# Swapping residues in a minibinder against a mannose-binding lectin

The target was a mannose-binding lectin from Mycobacteriales, or possibly one domain of it.

Target sequence: MGDTLTEGQKLEKGGSLTSNNGAYTLTLQDDGNLVLEARGQAVWSTSTNGQDVVRAEVQTDGNFVLYTSEKPVWHTDTKGKKDVKLVLQDDRNLVLYAADGPAWSSKTETSEPPPPAPEAAAPEPEVAPAAVEEPAPPAGT

Starting binder: DEEEEELERKFAEFRKYLRLFKEGKNVSKPDVLRKAVRVKNYGYDKFSKEQKKEFKELWKELMSQ

Computed backbone of the complex, before any changes:
């Protein structure tokens, strides 16, 4: 799947994006949570665990939406934006870009260098912050 | 650090990085995109008309690269 979803593309259960540097993943977990991980540590999520989310879709109407089999349960609220794409970036940020600029972000950028290579997979963390903004990452550029 | 001063600082960084990228300096397109995201996330809804116009011009310029 790479690092990007474009209009009409989706993640299904177990599907993931991986940043180009290999350090970050965005996974639609079987428990219904959409989780951004760094080196196996969860840093952000949609907090939709416990809901039967079956897909996370970048829609042609500009919205990025998580659906159960019956209804939407989470969205970026970006309907109306044109030419959208969702990118998991090498700076750890998840950004929905539109033709007129960035439209939404998880606000999880970091200035820390990515790990060079996974030597041991860390245990899969279950840190699922609410849709509340994460603390600013440390300055480190 | 007041909201307006911080927003102006973020605009200055976006302009600077876009210029350096266009000049072939050691700035990548992802570096410039990061600055654009920071401006937009800080308070696009609070931008003046002039700031919205400037952002659109900078973004258009970046996308033309």
């Amino acid at each position: 799947m790479g690092d990007t979803l474009t209009e009409g593309q989706k993640l299904e259960k177990g599907g993931s994006l991986t940043s180009n540097n290999g350090a970050y993943t965005l996974t639609l977990q079987d428990d219904g949570n959409l989780v951004l991980e760094a080196r196996g540590q969860a840093v952000w999520s949609t907090s939709t665990n416990g809901q039967d989310v079956v897909r996370a879709e970048v829609q042609t109407d500009g919205n990025f939406v998580l659906y159960t089999s019956e209804k939407p349960v989470w969205h970026t609220d970006t309907k109306g934006k044109k030419d959208v794409k969702l990118v998991l970036q090498d700076d750890r940020n998840l950004v929905l870009y539109a033709a007129d600029g960035p439209a939404w972000s998880s606000k999880t950028e970091t200035s820390e260098p990515p790990p060079p290579a996974p030597e041991a997979a860390a245990p899969e963390p279950e840190v699922a912050p609410a849709a509340v903004e994460e603390p600013a990452p440390p300055a480190g550029t | 650090d007041e909201e307006e001063e911080e927003l102006e600082r973020k605009f200055a960084e976006f302009r600077k990085y876009l210029r350096l990228f266009k000049e072939g300096k050691n700035v990548s397109k992802p570096d410039v995109l990061r600055k654009a995201v920071r401006v937009k996330n800080y308070g696009y809804d609070k931008f003046s008309k002039e700031q919205k116009k400037e952002f659109k011009e900078l973004w258009k310029e970046l996308m033309s690269q």

Every structure and outcome here comes from a computed prediction, not a measurement.

## 1. Val37→His

The binder with Val37→His was predicted to underperform the starting design, which remained the baseline. Val37, on the binder's second helix, had packed against the target's Val95, Tyr97 and Pro102, while the variant had no reliable pose. A larger, more polar ring probably suited this hydrophobic patch poorly.

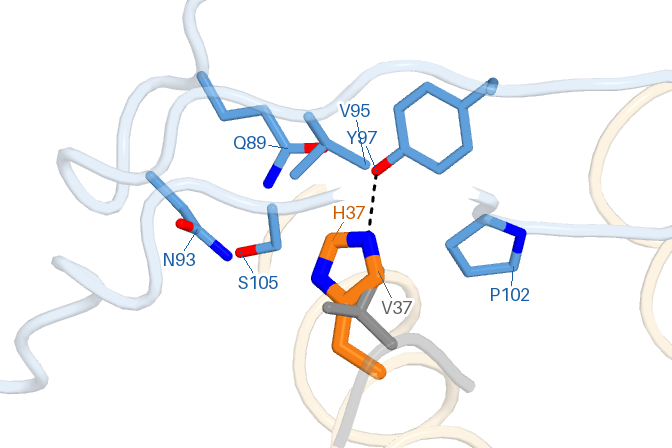
Val37→His near the target's Val95, Tyr97 and Pro102, with the old side chain gray, the new one orange and target residues blue. Each close-up shows one of several predicted models, with close polar atoms joined by dashes; the discussion ignores those that don't recur across predictions.

## 2. Asn41→Asp

With Asn41→Asp in place, the binder far outperformed the baseline in the prediction, and the swap was kept. Both side chains, on the second helix, hydrogen-bonded to the target's Ser105 and packed against its Lys107. The unchanged contacts did not explain the gain, though the new negative charge may have complemented that lysine.

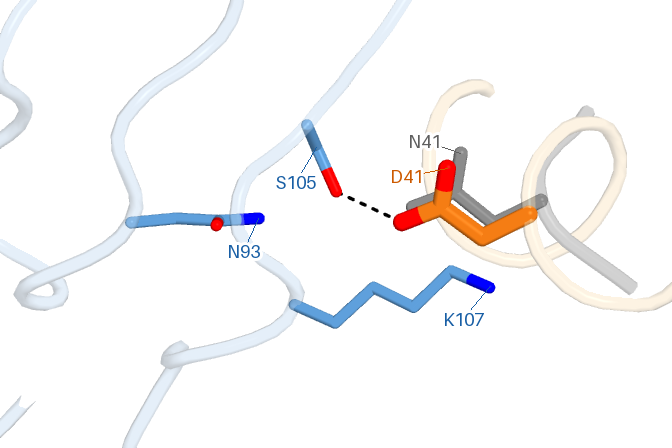
Asn41→Asp beside the target's Asn93, Ser105 and Lys107.

## 3. Arg38→Gly

Arg38→Gly probably left the binder holding the target far less tightly, according to the model. Arg38 had packed against the target's Glu109 and formed a salt bridge with it; the variant found no dependable placement. Glycine removed the whole side chain and may also have loosened the second helix.

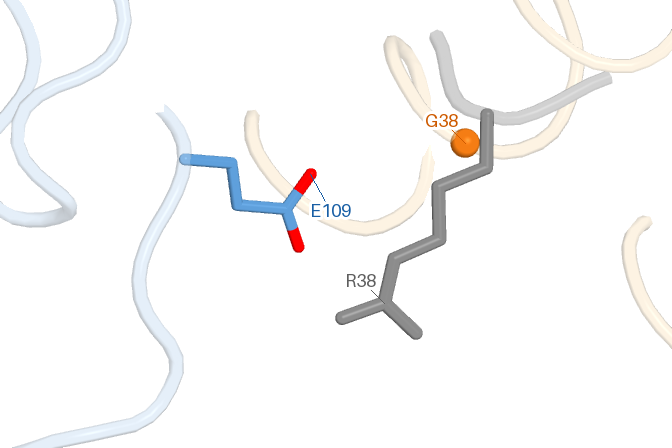
Arg38→Gly beside the target's Glu109.

## 4. Ala36→Lys

Given Ala36→Lys, the model expected greatly diminished binding. The binder's Ala36 had only grazed the target's Pro102, and with lysine there the complex became uncertain. A long, charged side chain may have been hard to accommodate beside the binding face.

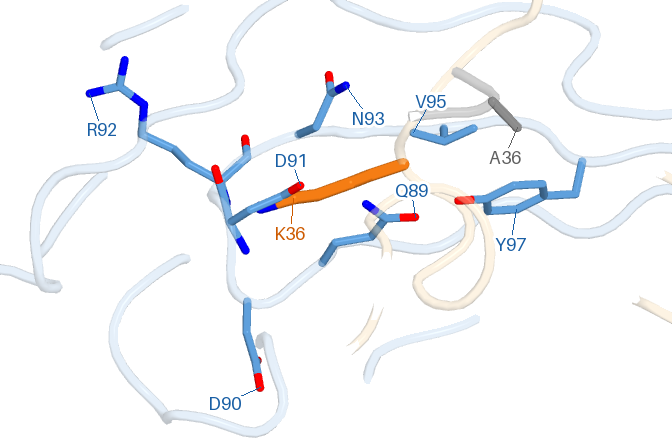
Ala36→Lys laid onto the earlier design's pose, with the target's Asn93, Val95 and Tyr97 among the residues drawn.

## 5. Arg34→Tyr and Val37→Trp

For Arg34→Tyr with Val37→Trp, the predicted verdict was a severely impaired binder, with no trustworthy pose. Arg34 had formed a salt bridge with the target's Asp91 and rested against its Glu109, while Val37 had occupied the hydrophobic patch. Lost charge or added bulk could have been responsible, but the swaps could not be judged separately.

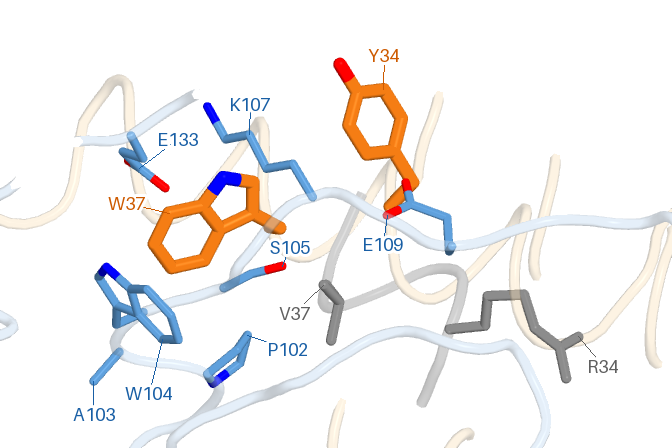
Arg34→Tyr and Val37→Trp, with the target's Pro102, Trp104, Lys107 and Glu109 among the residues drawn.

## 6. Lys40→Tyr

The binder with Lys40→Tyr was predicted to fall far below the baseline. Lys40, on the second helix, had packed on the target's Pro102 and hydrogen-bonded to its backbone. Tyrosine spread across Pro102, Ala103 and Trp104 and bonded to the Ala103 backbone instead. These broader contacts offered no clear reason for the loss.

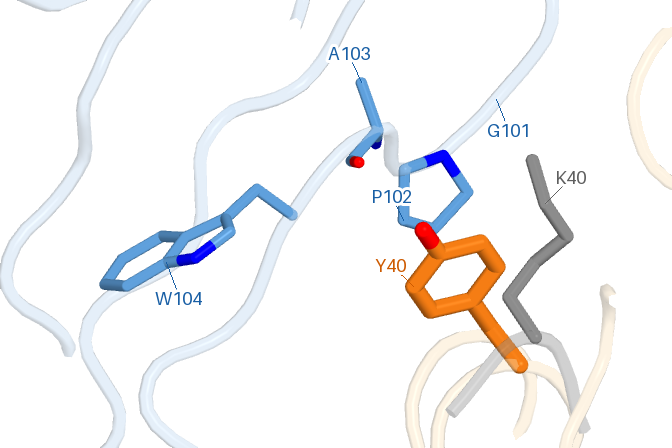
Lys40→Tyr against the target's Pro102, Ala103 and Trp104.

## 7. Arg34→Leu

With Arg34→Leu in place, the binder's predicted performance dropped sharply. Arginine had reached the target's Asp91 and Glu109, whereas the leucine variant could not be placed with confidence. This acidic loop region seemed to prefer a long, positively charged partner to a hydrophobic one.

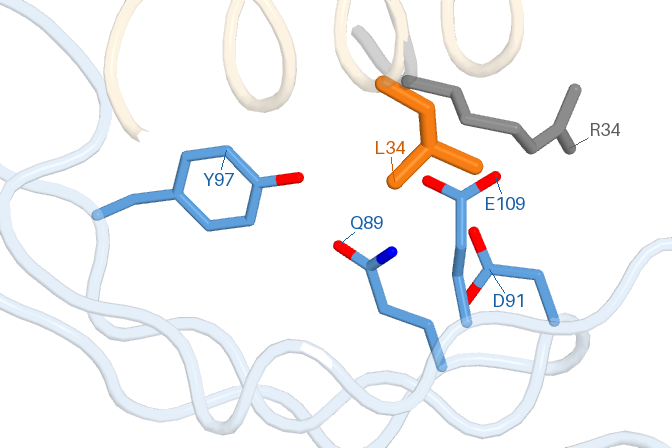
Arg34→Leu laid onto the earlier design's pose, near the target's Gln89, Asp91 and Glu109.

## 8. Arg38→Tyr and Lys40→Asn

Arg38→Tyr with Lys40→Asn probably made binding much weaker, the model suggested, and no convincing pose emerged. The pair removed two positive side chains, which had engaged the target's Glu109 and Pro102 respectively. Either change might have done the damage.

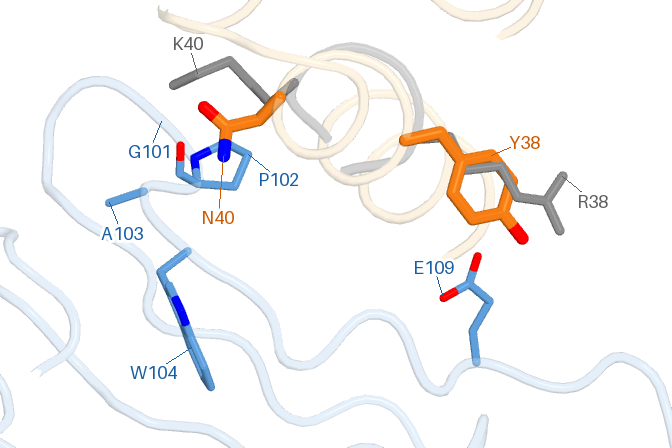
Arg38→Tyr and Lys40→Asn near the target's Pro102, Ala103 and Glu109.

## 9. Leu33→Met

Given Leu33→Met, the model expected improved binding, and this variant became the baseline. Leucine, on the second helix, had by then made only glancing contact with the target's Tyr97. Methionine packed against it, perhaps because its flexible side chain reached the ring more easily. Meanwhile, the binder's Arg34 traded its salt bridge with the target's Asp91 for simple packing and left Glu109, so that bridge appeared dispensable.

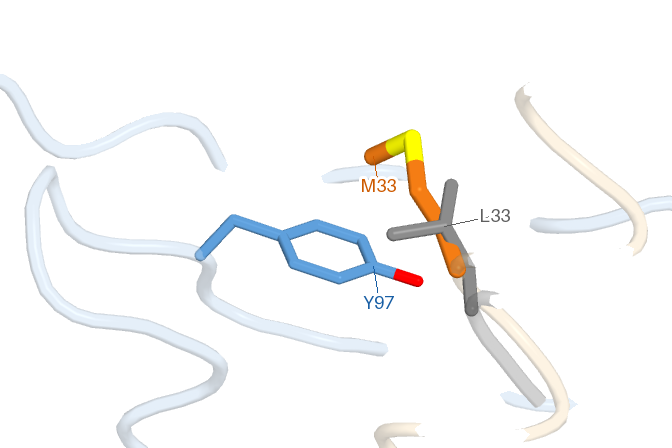
Leu33→Met beside the target's Tyr97.

## 10. Pro30→Phe

The predicted verdict on Pro30→Phe was a much poorer binder. Pro30, early in the second helix, had made no lasting contact, whereas phenylalanine packed against the target's Gln89. The added contact did not account for the decline; proline may have helped shape the start of the helix.

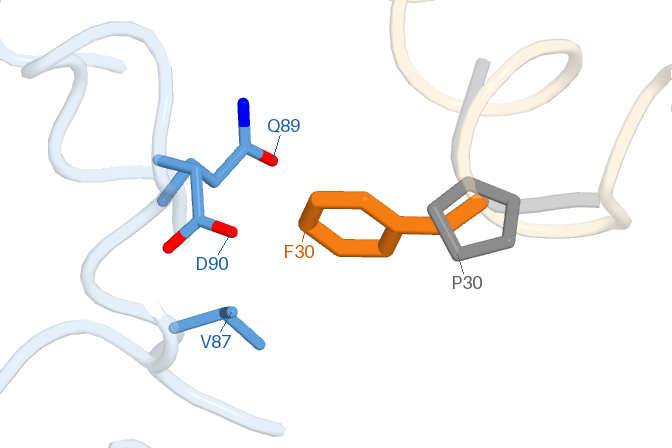
Pro30→Phe near the target's Val87, Gln89 and Asp90.

## 11. Lys40→Phe

The binder with Lys40→Phe was predicted to roughly match the baseline, and the swap was not kept. Phenylalanine lost the hydrogen bond to the target's Pro102 backbone, but packed on Pro102, Ala103 and Trp104 and removed a positive charge near the target's Lys81. These effects may have cancelled, though the contacts did not explain why tyrosine had fared so much worse.

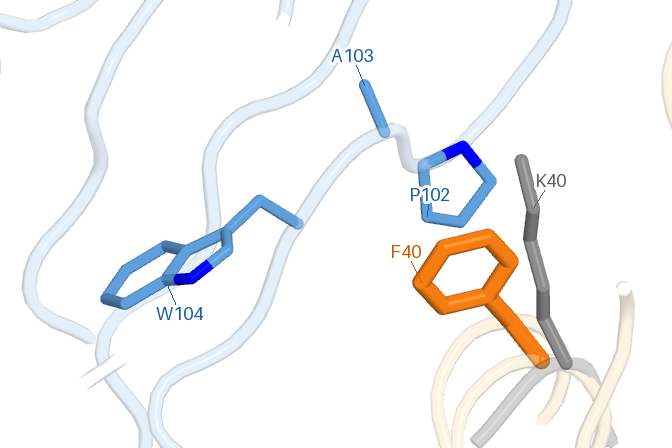
Lys40→Phe against the target's Pro102, Ala103 and Trp104.

## 12. Val37→Leu

With Val37→Leu in place, the binder fell far short of the baseline in the prediction and had no settled pose. Leucine preserved valine's hydrophobic character, so polarity alone could not explain this position. Every replacement had been larger, suggesting limited room against the target's Val95, Tyr97 and Pro102.

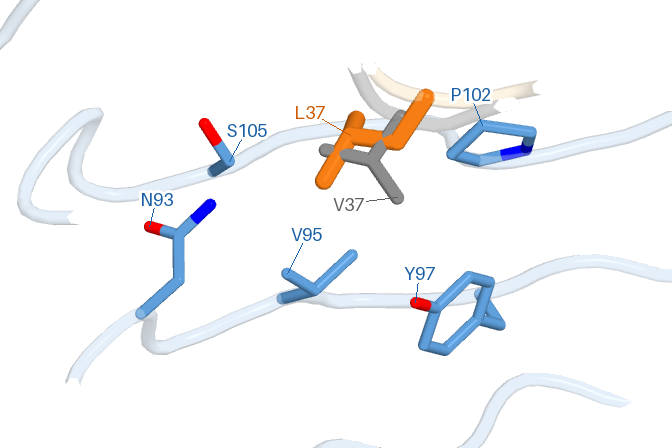
Val37→Leu near the target's Val95, Tyr97 and Pro102.

## 13. Glu5→Lys and Asp41→Phe

Glu5→Lys with Asp41→Phe probably tightened binding, according to the model, and both were carried forward. Position 5, on the binder's first helix, made no steady target contact before or after. Phe41 gave up aspartate's hydrogen bond to the target's Ser105, but lay across Pro102, Ala103, Trp104 and Ser105 and formed a backbone hydrogen bond with Lys107.

The binder's Tyr42 also gained packing on the target's Lys107 and Glu109 and a hydrogen bond to the latter, while its Lys40 no longer sat near the target's Lys81. Broader packing was a plausible cause of the gain, but neither swap was tested alone.

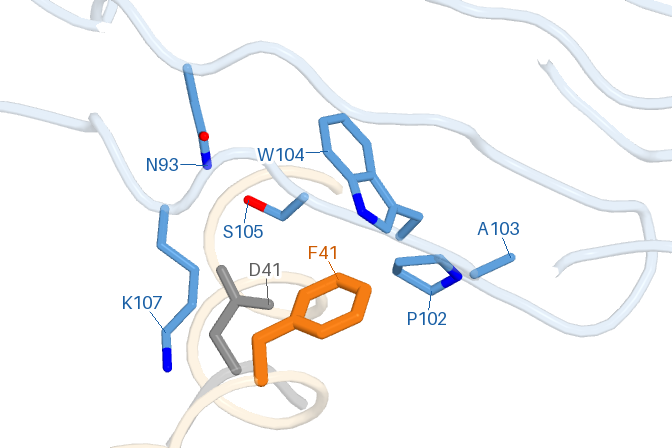
Asp41→Phe along the target's Pro102, Ala103, Trp104, Ser105 and Lys107.

## 14. Lys40→Phe

Given Lys40→Phe on this baseline, the model expected far weaker binding. Lysine's grip on the target's Pro102 gave way to an uncertain pose, although the same swap had been neutral in round 11. Perhaps the binder's Phe41 now occupied the surface that Phe40 had used, leaving little to offset the lost hydrogen bond.

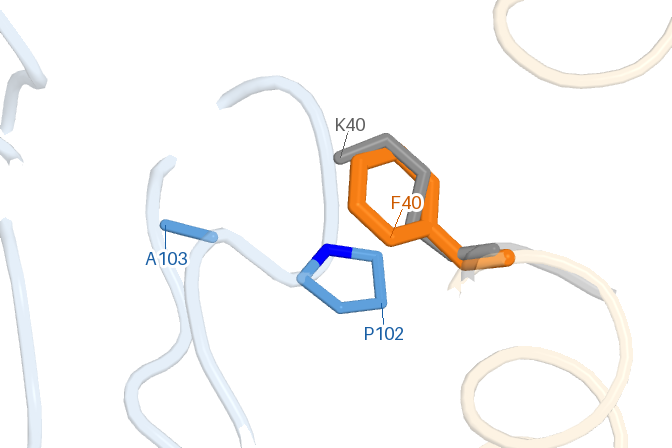
Lys40→Phe near the target's Pro102 and Ala103.

## 15. Pro30→Phe

For Pro30→Phe on this baseline, the predicted verdict was a badly impaired binder. This time neither residue made steady contact with the target, so contacts offered no explanation. The repeated loss was consistent with a structural role for the binder's proline.

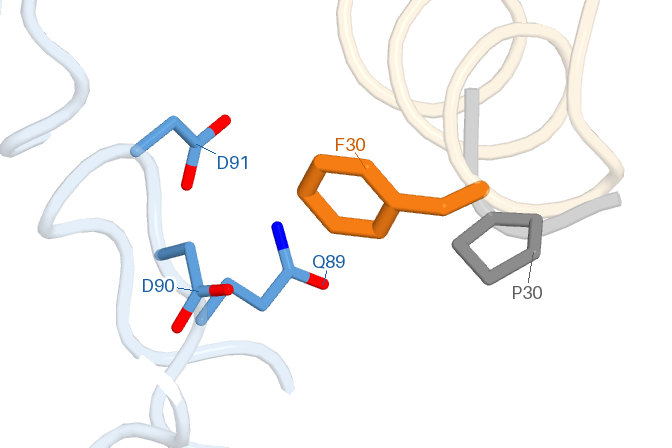
Pro30→Phe near the target's Gln89, Asp90 and Asp91.

## 16. Lys10→Arg

The binder with Lys10→Arg was predicted to outbind the baseline and replaced it. Neither side chain, on the first helix, touched the target consistently. Elsewhere, the binder's Arg38 lost its salt bridge to the target's Glu109, and its Tyr42 lost both its packing on Lys107 and its hydrogen bond to Glu109. The contacts left the gain unexplained, but suggested that these interactions were optional.

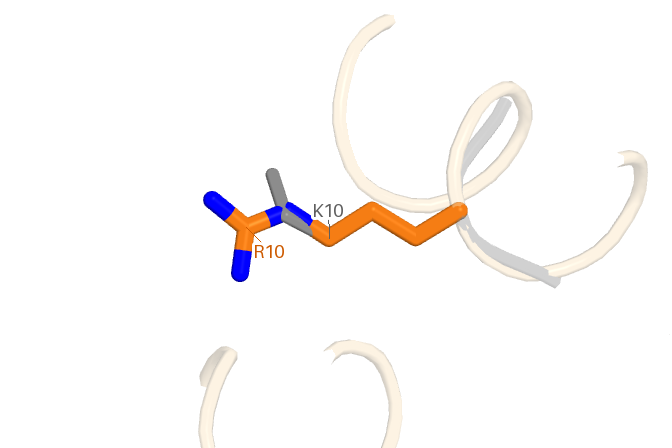
Lys10→Arg, with no target residue close enough to be drawn.

## 17. Arg34→Asn and Lys40→Ala

With Arg34→Asn and Lys40→Ala in place, the binder was predicted to do far worse and lacked a credible pose. Arg34 had packed on the target's Gln89 and Asp91, and Lys40 had held its Pro102. Both replacements were shorter and uncharged, and their individual effects could not be separated.

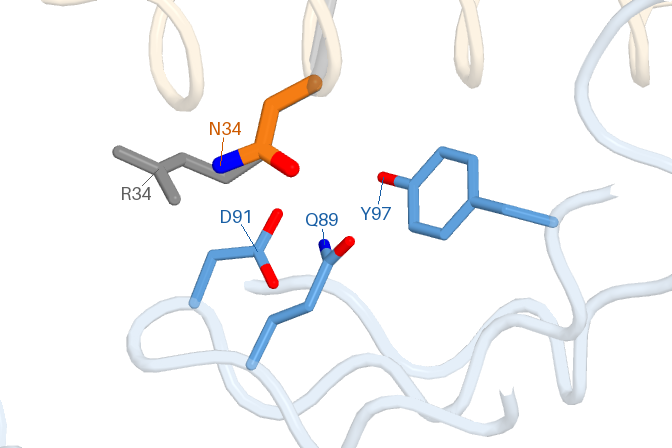
Arg34→Asn laid onto the earlier design's pose, near the target's Gln89, Asp91 and Tyr97.

## 18. Trp59→Tyr

Trp59→Tyr probably weakened binding, the model indicated. Trp59, on the binder's third helix, had packed on the target's Tyr97, Asp100, Gly101 and Pro102 and hydrogen-bonded to the Ala99 backbone. Tyrosine packed along Ala99 to Pro102 and bonded to the Ala98 backbone, but lost Tyr97. The larger indole ring seemed better able to span both strand and loop.

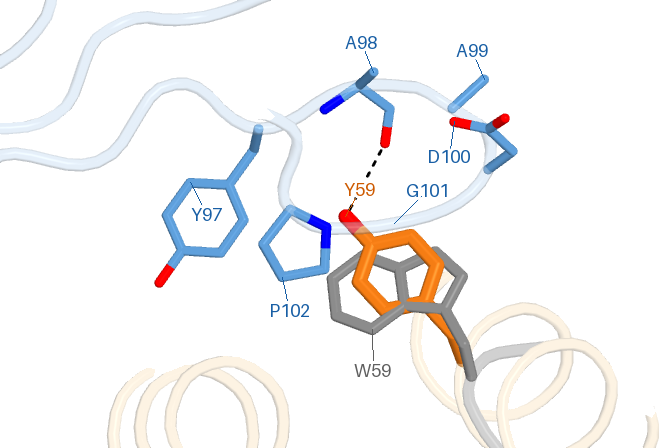
Trp59→Tyr beside the target's stretch from Tyr97 to Pro102.

## 19. Lys40→Met

Given Lys40→Met, the model expected greatly diminished binding. Methionine still packed on the target's Pro102 but made no hydrogen bond to its backbone. With a similar shape retained, the result suggested that lysine's amino group mattered in this baseline.

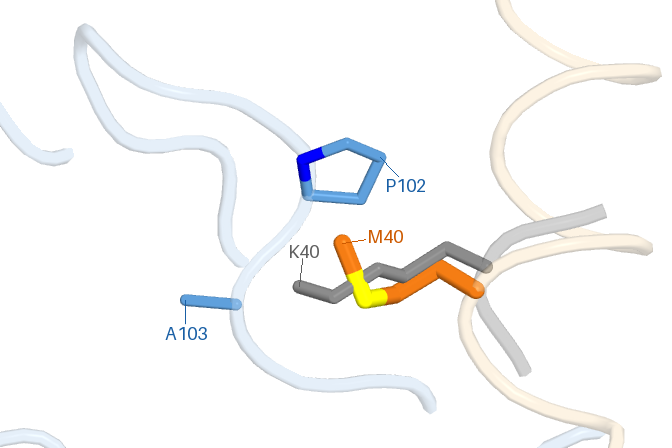
Lys40→Met near the target's Pro102 and Ala103.

## What the predictions favor

The best design came from round 16 and carried Glu5→Lys, Lys10→Arg, Leu33→Met and Asn41→Phe, the last by way of aspartate. It was predicted to bind far better than the starting design, with a confidently modelled interface.

Final binder: DEEEKELERRFAEFRKYLRLFKEGKNVSKPDVMRKAVRVKFYGYDKFSKEQKKEFKELWKELMSQ

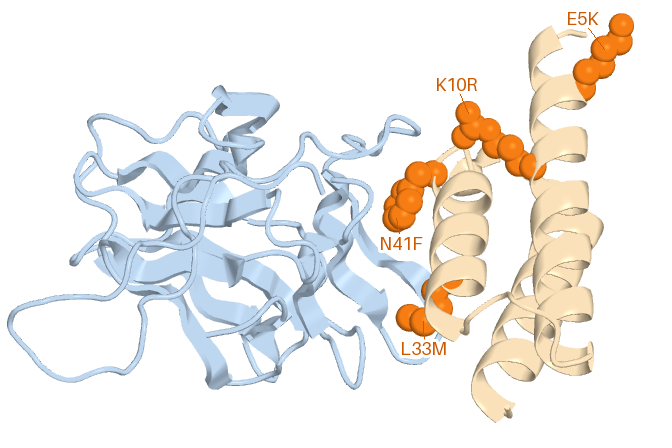
The final complex, with the target pale blue, the binder pale orange and side chains that differ from the start as orange spheres.

The predictions favored a binder gathered around the target's Tyr97 and Pro102. That meant a compact valine at binder position 37, a flexible methionine at 33 against Tyr97, and a broad tryptophan at 59 spanning both residues. The binder's Phe55 also packed on Pro102, but was never varied.

Around this core, the predictions favored lysine at 40 to bond to the target's Pro102 backbone and arginine at 34 beside its Gln89 and Asp91. At 41, aspartate beat asparagine, and phenylalanine covering Pro102 to Ser105 and Lys107 did better still, though only tested alongside Glu5→Lys. Arg38 seemed worth keeping even without its salt bridge, and Arg10 helped for unclear reasons.

The predictions argued against larger residues at 37, lysine at 36, glycine at 38, phenylalanine at 30 and tyrosine at 59, and against replacing Arg34. They also argued against replacing Lys40, where even the one neutral swap became costly on a later baseline.